Mutational analysis of a minibinder against a cyclic-phosphate processing Receiver domain

The target is the Cyclic-phosphate processing Receiver domain-containing protein from Oscillospiraceae.

Target sequence: MKLFLDDIRNEPSGYVLVRSFEDCIFELGTKDYDTVSLDYSLGERFTGLDVLKWMVRNNKFPKSLNIHSTHSYGRSEMAYYIHTHFPKGYLFTMGAAK

Starting binder sequence: DEEDEEDEPYYTVRVDGSPDSDAADGKLRIKVVGNKGLKKEKVYDLSDENLSPEERHELRYKYFKEFMSLIDELEEERRREEQ

Here is the predicted structure of the unmutated complex.
């Protein structure tokens, strides 16, 4: 299953869409998503970075993680969080979700 | 949505402890390979024995952000040239 988190944009074909932090972690906690694509800005106090923190806290890491945000600061902070908190050598992508 | 509106490149990012590297410590290696021809790799040396642990953490963060900003700049320059 593929999960796409974005508060404004629609999902690519084959993705389940969630538009908020809360809906995203509910889906991640109740279903097995092997592909996850995250925006940074969600129009609320939580961001895509908070989803990454949830993944670490719950020891749940997708096989494929993408950051589709174009927000320079947010994208950089998310990438650094993955570098410092995710399993060593974890690969991720940036750009359009595939 | 238009299929071509997904024309932004995607990039595979490999950082620190690359699967192809046994370099345990002292190097921050960042490699980005994009589907639109963007390819960038940098190796930052963090092995200086004169760095305190705090200085090493700060330097790692600084280098990482510098690399990410460089990628953003290169991507933006490429988009302008395609106009």
């Amino acid at each position: 299953m593929k999960l796409f988190l974005d508060d404004i944009r629609n999902e690519p074909s084959g993705y389940v869409l969630v538009r908020s932090f809360e809906d995203c972690i509910f889906e991640l906690g109740t279903k097995d998503y092997d592909t996850v694509s995250l925006d940074y800005s969600l129009g609320e106090r939580f961001t895509g970075l908070d989803v990454l923190k949830w993944m670490v806290r719950n020891n749940k890491f997708p096989k494929s993680l993408n950051i589709h945000s174009t927000h320079s600061y947010g994208r950089s902070e998310m990438a650094y969080y993955i570098h410092t908190h995710f399993p060593k050598g974890y690969l991720f992508t940036m750009g359009a979700a595939k | 949505d238009e299929e071509d509106e997904e024309d932004e490149p995607y990039y595979t990012v490999r950082v620190d402890g690359s699967p192809d590297s046994d370099a345990a410590d002292g190097k921050l290696r960042i490699k980005v390979v994009g589907n639109k021809g963007l390819k960038k790799e940098k190796v930052y040396d963090l092995s200086d024995e004169n760095l305190s642990p705090e200085e090493r953490h700060e330097l790692r963060y600084k280098y990482f952000k510098e690399f990410m900003s460089l990628i953003d700049e290169l991507e933006e320059e490429r988009r302008r040239e395609e106009q």

All structures are models, and every verdict on binding is a prediction drawn from a computed interface score rather than a measurement.

The first mutant carries P9->S and Y11->K. Binder P9, in a loop, grazes target M94, G95 and A96, while Y11, on the first strand, rests against M94 and hydrogen-bonds to it backbone to backbone. The pair is predicted to be deleterious, so the starting sequence remains the working design. The pose shifts, and the backbone bonds from binder positions 11 and 13 to target M94 and F92 disappear, suggesting that this strand pairing matters.

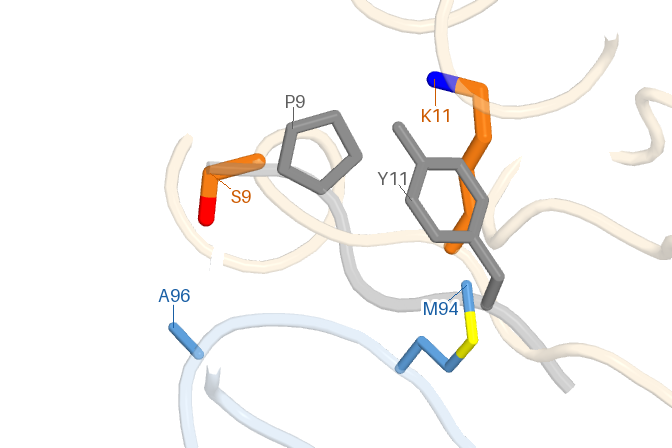
Y11->K and P9->S near target M94 and A96, with old side chains in gray, new ones in orange and target residues in blue. Each close-up shows one of several predicted models, with close polar atoms joined by dashes; the discussion ignores those that don't recur across predictions.

E6->L and Y11->N alter a loop residue that brushes target K98 and the tyrosine paired with target M94. This mutant scores below the working design. L6 finds no lasting partner, N11 loses the backbone bond, and the pose moves. A disturbed strand pairing is again a plausible cause.

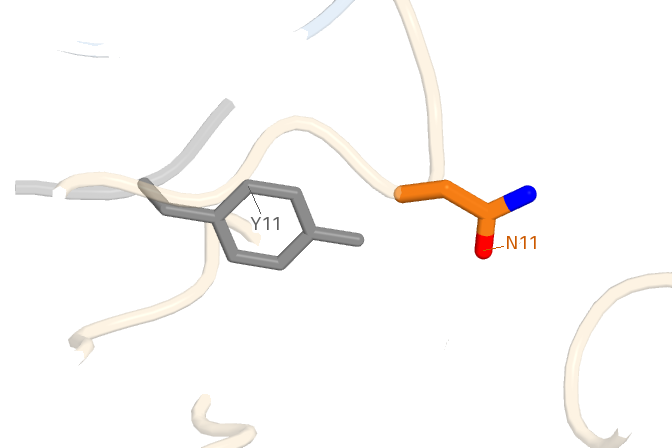
Y11->N, with the old binder laid onto the new pose.

Y11->H changes the same tyrosine, together with E8->D in the loop, where glutamate lightly touches target A96. The combination is predicted to be neutral and is not retained. H11 also gives up the bond to M94, but D8 settles against target G95 and A96 and hydrogen-bonds to the A96 backbone, which may compensate.

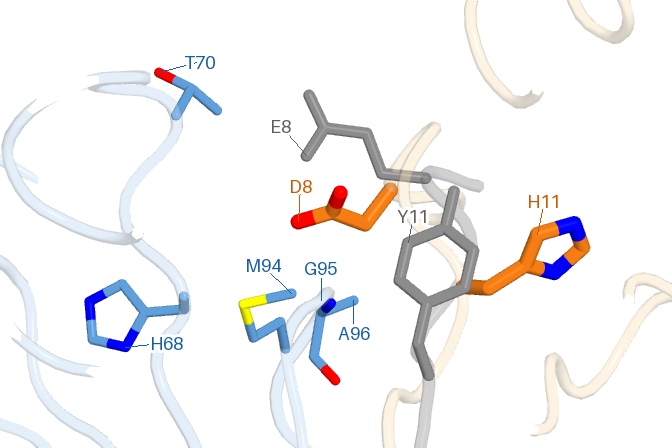
Y11->H and E8->D with target H68, T70, M94, G95 and A96.

R14->I replaces a strand arginine lying against target L91, and K65->A removes a lysine of the first helix that forms a salt bridge with target E77. The mutant is far inferior by the score. I14 hardly reaches L91, A65 only skims target S76, and binder R60 loses its hydrogen bond to target H83. Shortening both side chains probably leaves too little contact.

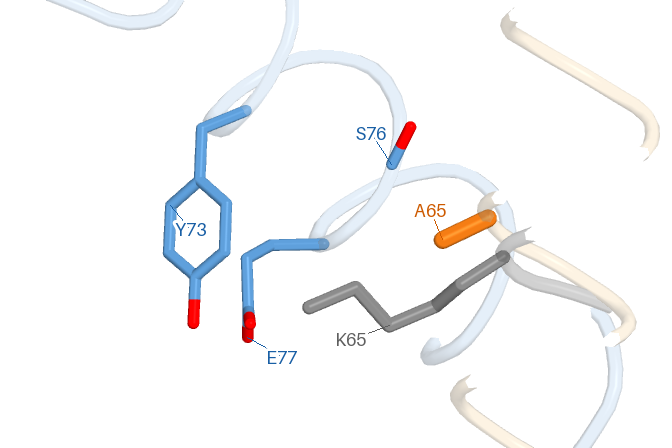
K65->A with target Y73, S76 and E77.

Next come E8->Q, at the faint contact with target A96, and Y61->L, at a helix tyrosine that hydrogen-bonds to target E77 and leans on Y80. Together they are predicted to be strongly deleterious. The complex cannot be modelled reliably, so new contacts are unknown. Leucine has no polar group to offer E77, a possible but unisolated cause.

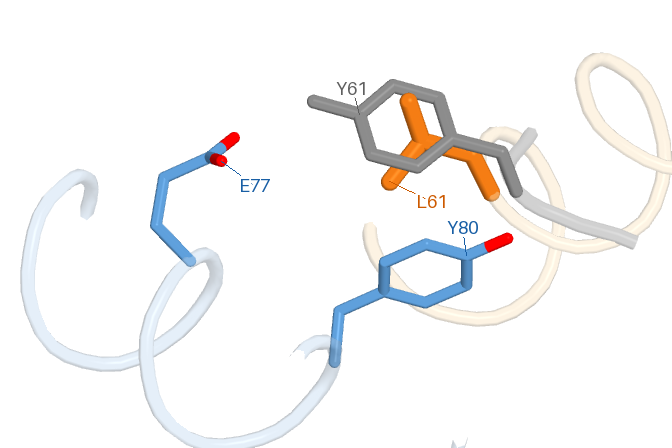
Y61->L with target E77 and Y80.

T12->W and G17->Q act on marginal contacts, the strand threonine with target F92 and T93 and the loop glycine with target G89. The mutant scores level with the working design, which stands. W12 lies against T93 while binder Y10 leaves target G95, so the added bulk appears to bring no net gain.

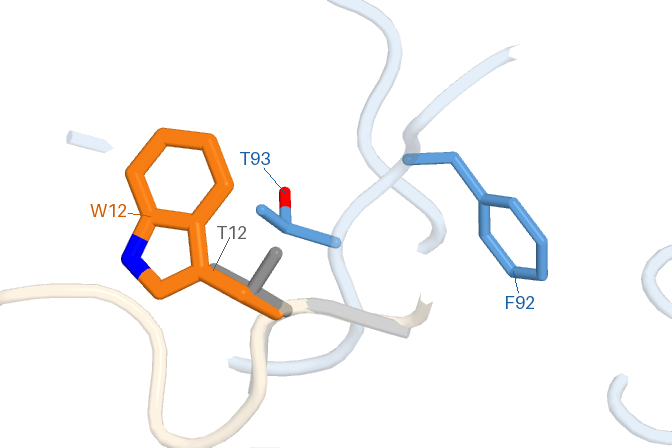
T12->W with target F92 and T93.

Y10->S removes a strand ring resting on target G95 and K98, and Y61->R replaces the helix tyrosine that engages target E77 and Y80. The pair is inferior by the score. R61 forms a salt bridge with E77 and still meets Y80, but S10 makes only glancing contacts and binder Y11 loses its packing against M94. The loss may therefore lie mainly on the strand.

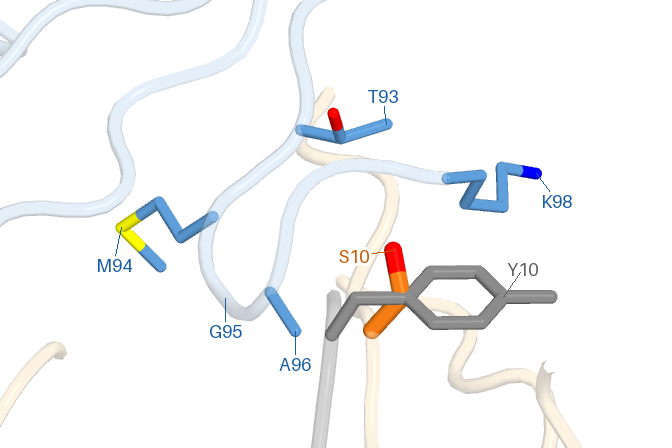
Y10->S with target T93, M94, G95, A96 and K98.

R14->G strips the side chain beside target L91, while D72->L replaces a helix aspartate that hydrogen-bonds to target S72 and pairs with R75. This mutant scores far below the working design. L72 touches R75 but cannot balance its charge, and G14 nearly loses L91. Glycine also tends to destabilize strands, so either mutation could be responsible.

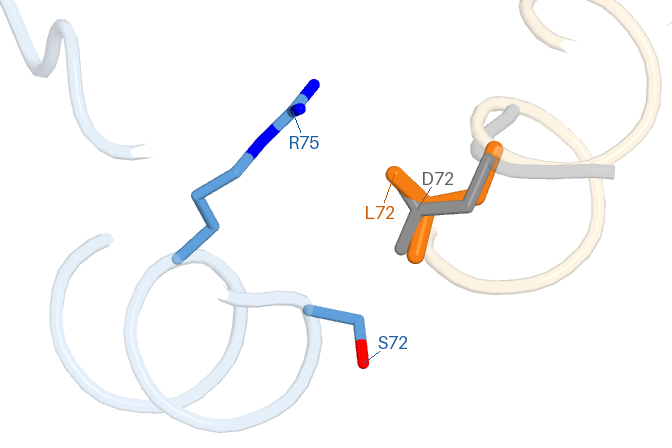
D72->L with target S72 and R75.

R60->Q and F64->I both lie on the helix, where R60 hydrogen-bonds to target H83 and F64 covers A79, Y80 and H83. They are predicted to be neutral and are not adopted. Q60 preserves the bond, and I64 keeps Y80 and H83. New hydrogen bonds from binder H57 to Y80 may offset the loss of the A79 contacts and the K65 salt bridge.

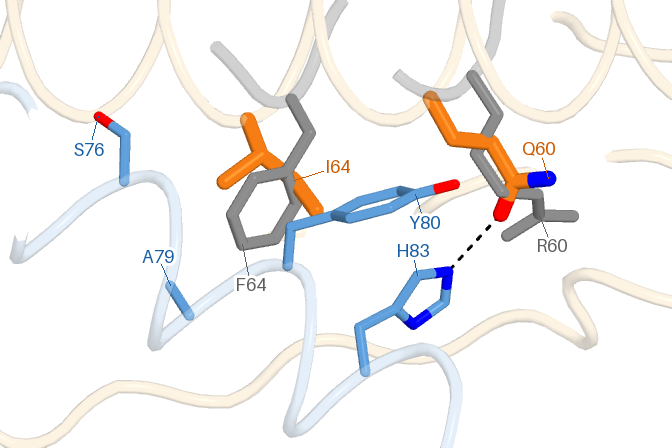
F64->I and R60->Q with target S76, A79, Y80 and H83.

V13->F enlarges a strand residue that pairs with the backbone of target F92 and contacts F92 and M94, and K65->M replaces the lysine bridging to target E77. The pair is predicted to be beneficial and becomes the working design. F13 keeps the contacts of valine, presumably filling this hydrophobic site more fully. M65 exchanges the salt bridge for packing along target S76, E77 and Y80. Given the alanine result, reach may matter more than charge at position 65, although neither mutation is tested alone.

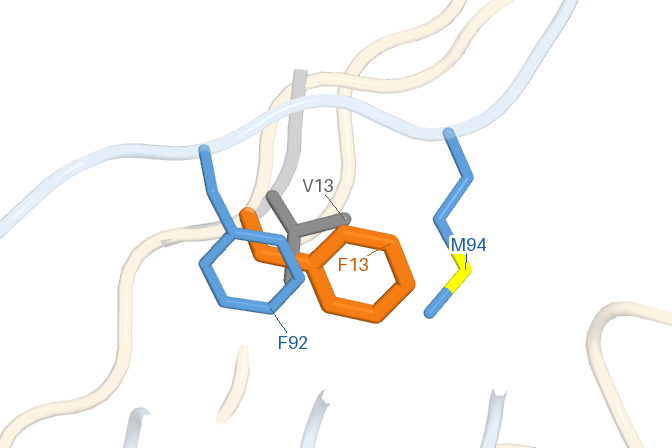
V13->F with target F92 and M94.

On this background, E6->R reverses a loop charge near target K98, and V15->K replaces a strand valine that sits against target H83. The mutant scores below the working design. R6 makes no stable contact, K15 merely brushes H83 and K88, and binder R60 loses its bond to H83. A charged, flexible chain probably fits here less well than compact valine.

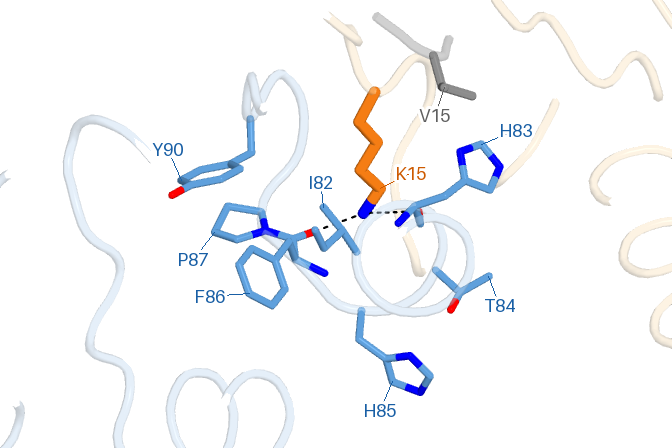
V15->K with target I82, H83, T84, H85, F86, P87 and Y90.

R14->K alters the residue against target L91, and V33->I a second-strand residue with no regular target contact. This mutant is superior by the score and is carried forward as the working design. K14 retains L91, suggesting that a long side chain suits this position, while I33 stays clear of the target. Binder P9 gains a backbone bond to target A96, Y10 meets G95, and T12 meets T93. The strand seems better seated, though the contacts do not show which mutation causes this.

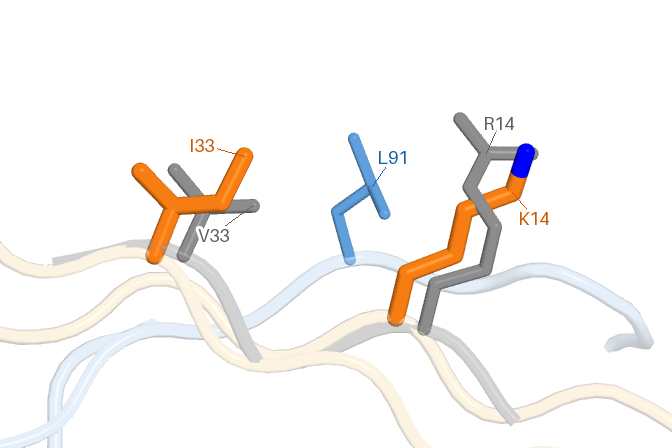
R14->K and V33->I with target L91.

G17->K and S18->I change the loop after the first strand, where both residues graze target H83 and S18 also grazes K88. They are predicted to be strongly deleterious. I18 leaves the target, and binder P9, Y10 and P19 lose target A96, G95 and T84, respectively. The new side chains may reshape the loop and unseat the strand, and lysine adds positive charge near K88.

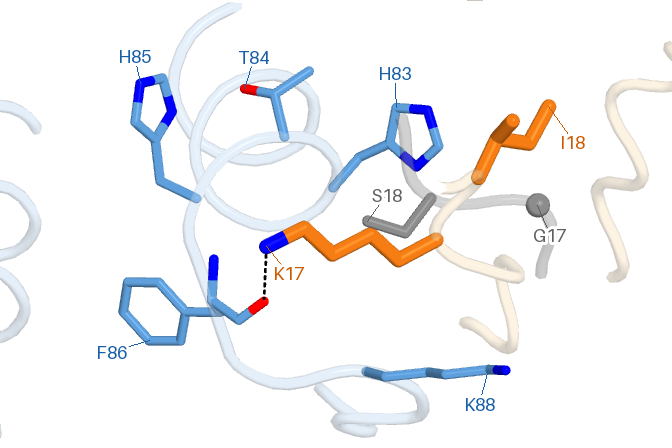
G17->K and S18->I with target H83, T84, H85, F86 and K88.

D1->M changes the free N-terminus, and S21->Y a loop serine in slight contact with target K88. The mutant is far inferior by the score. Neither new residue holds on to the target, and binder L28 loses target H83. These small contact changes do not explain so large a drop.

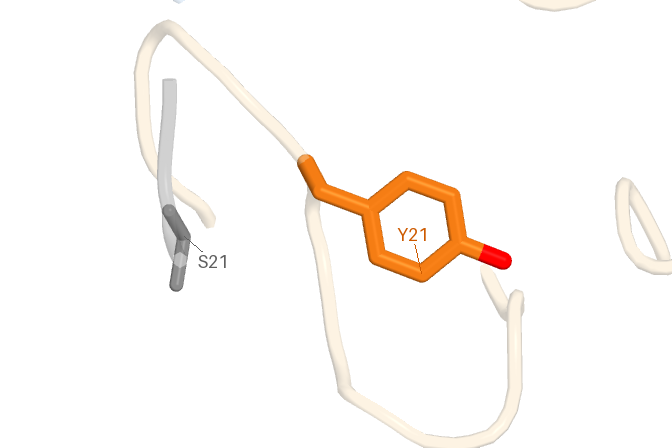
S21->Y, with the old binder laid onto the new pose.

Y11->F removes the hydroxyl from the residue paired with target M94, and G17->K again replaces the glycine near target H83. The pair scores below the working design. F11 keeps the backbone bond, but binder P9, P19 and L28 lose target A96, T84 and H83. The repeated losses at P9 and P19 cast suspicion on K17 without isolating it.

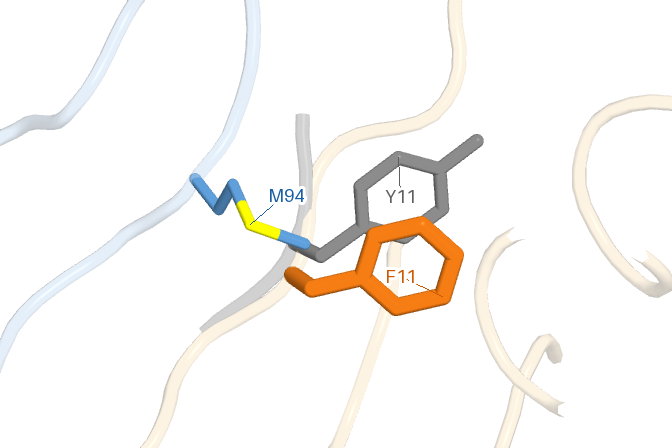
Y11->F with target M94.

The same G17->K mutation is combined with Y10->T, which replaces the ring on target G95 and K98. This is predicted to be deleterious. T10 moves to target T93 and K17 hydrogen-bonds to the backbone of target T84, yet binder P9, P19 and L28 again lose their partners. The new contacts apparently do not make up for those lost.

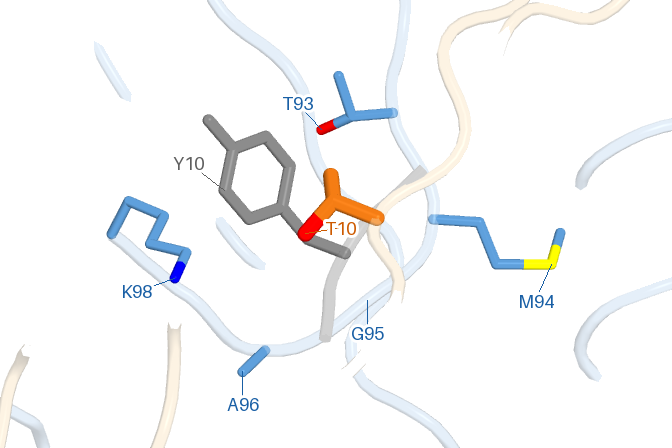
Y10->T with target T93, M94, G95, A96 and K98.

Y11->F, at the pairing with target M94, is now joined by D1->N, which has no contact to disturb. The mutant is inferior by the score. The M94 bond persists, but binder P9, Y10 and L28 lose target A96, G95 and H83. Since N1 stays off the target, the tyrosine hydroxyl may matter, although no contact shows how.

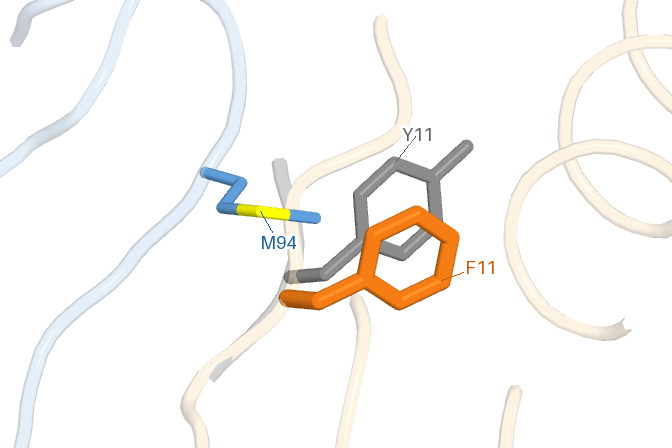
Y11->F beside target M94.

E2->I and E3->R remove acidic tail residues that make no lasting target contact. The pair scores below the working design. Neither replacement engages the target, and the backbone bond from binder P9 to target A96 disappears. Any effect is probably indirect, through the charge or conformation of the tail.

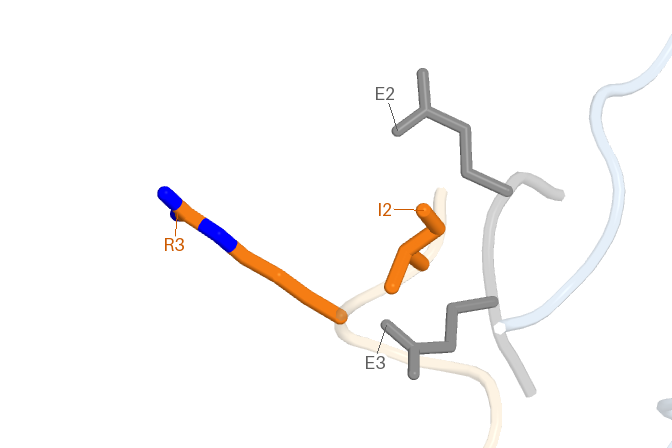
E2->I and E3->R, with the old binder laid onto the new pose.

D4->M and E5->Q also lie in the tail, where D4 brushes target K98 and E5 is free. They are predicted to be neutral and are not kept. The faint K98 contact simply passes to Q5, consistent with a minor role for these positions.

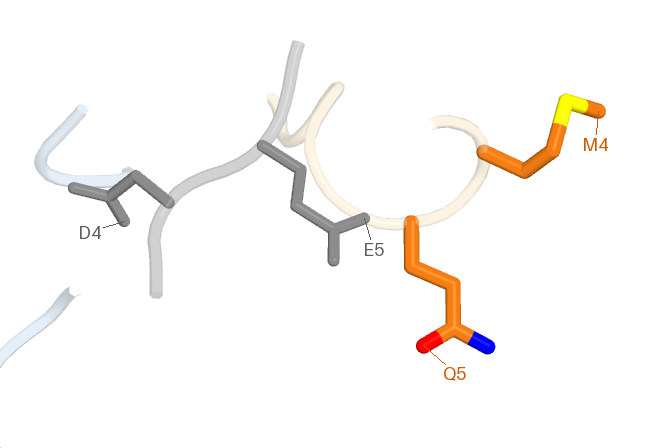
E5->Q and D4->M, with the old binder laid onto the new pose.

The best design overall carries V13->F, R14->K, V33->I and K65->M. It scores far above the starting design, and its interface is predicted with confidence.

Final binder sequence: DEEDEEDEPYYTFKVDGSPDSDAADGKLRIKVIGNKGLKKEKVYDLSDENLSPEERHELRYKYFMEFMSLIDELEEERRREEQ

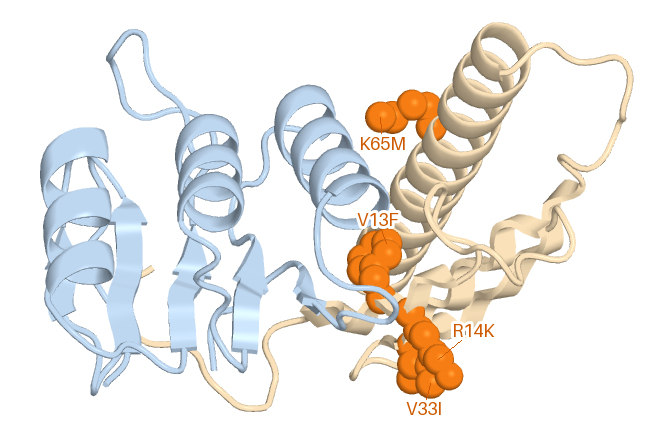
The final complex, with the target in pale blue, the binder in pale orange and side chains that differ from the start as orange spheres.

For this target, the predictions favor a binder strand laid along target L91 to A96, with backbone hydrogen bonds from binder positions 9, 11 and 13 to A96, M94 and F92. The preferred side chains are tyrosine at 10 and 11, a large hydrophobic ring at 13 against F92 and M94, a long chain such as lysine at 14 over L91, and a compact nonpolar residue at 15 against H83.

They also favor a binder helix covering target R75 to H83. Position 60 offers a hydrogen bond to H83, from arginine or glutamine, and position 61 suits a large residue that can bond to E77 while touching Y80. Hydrophobic F64, M65 and M68 cover the surface around target S76, A79 and Y80, and an acidic residue at 72 pairs with target R75.

The models argue against shifting the strand, shortening binder positions 10, 14 or 65, placing leucine at 61 or 72, adding lysine at 15 or 17, and putting bulky hydrophobic residues at 18 or 21. Mutations in the acidic tail bring no predicted gain. Because every mutant carries two mutations, these preferences for individual positions remain inferences.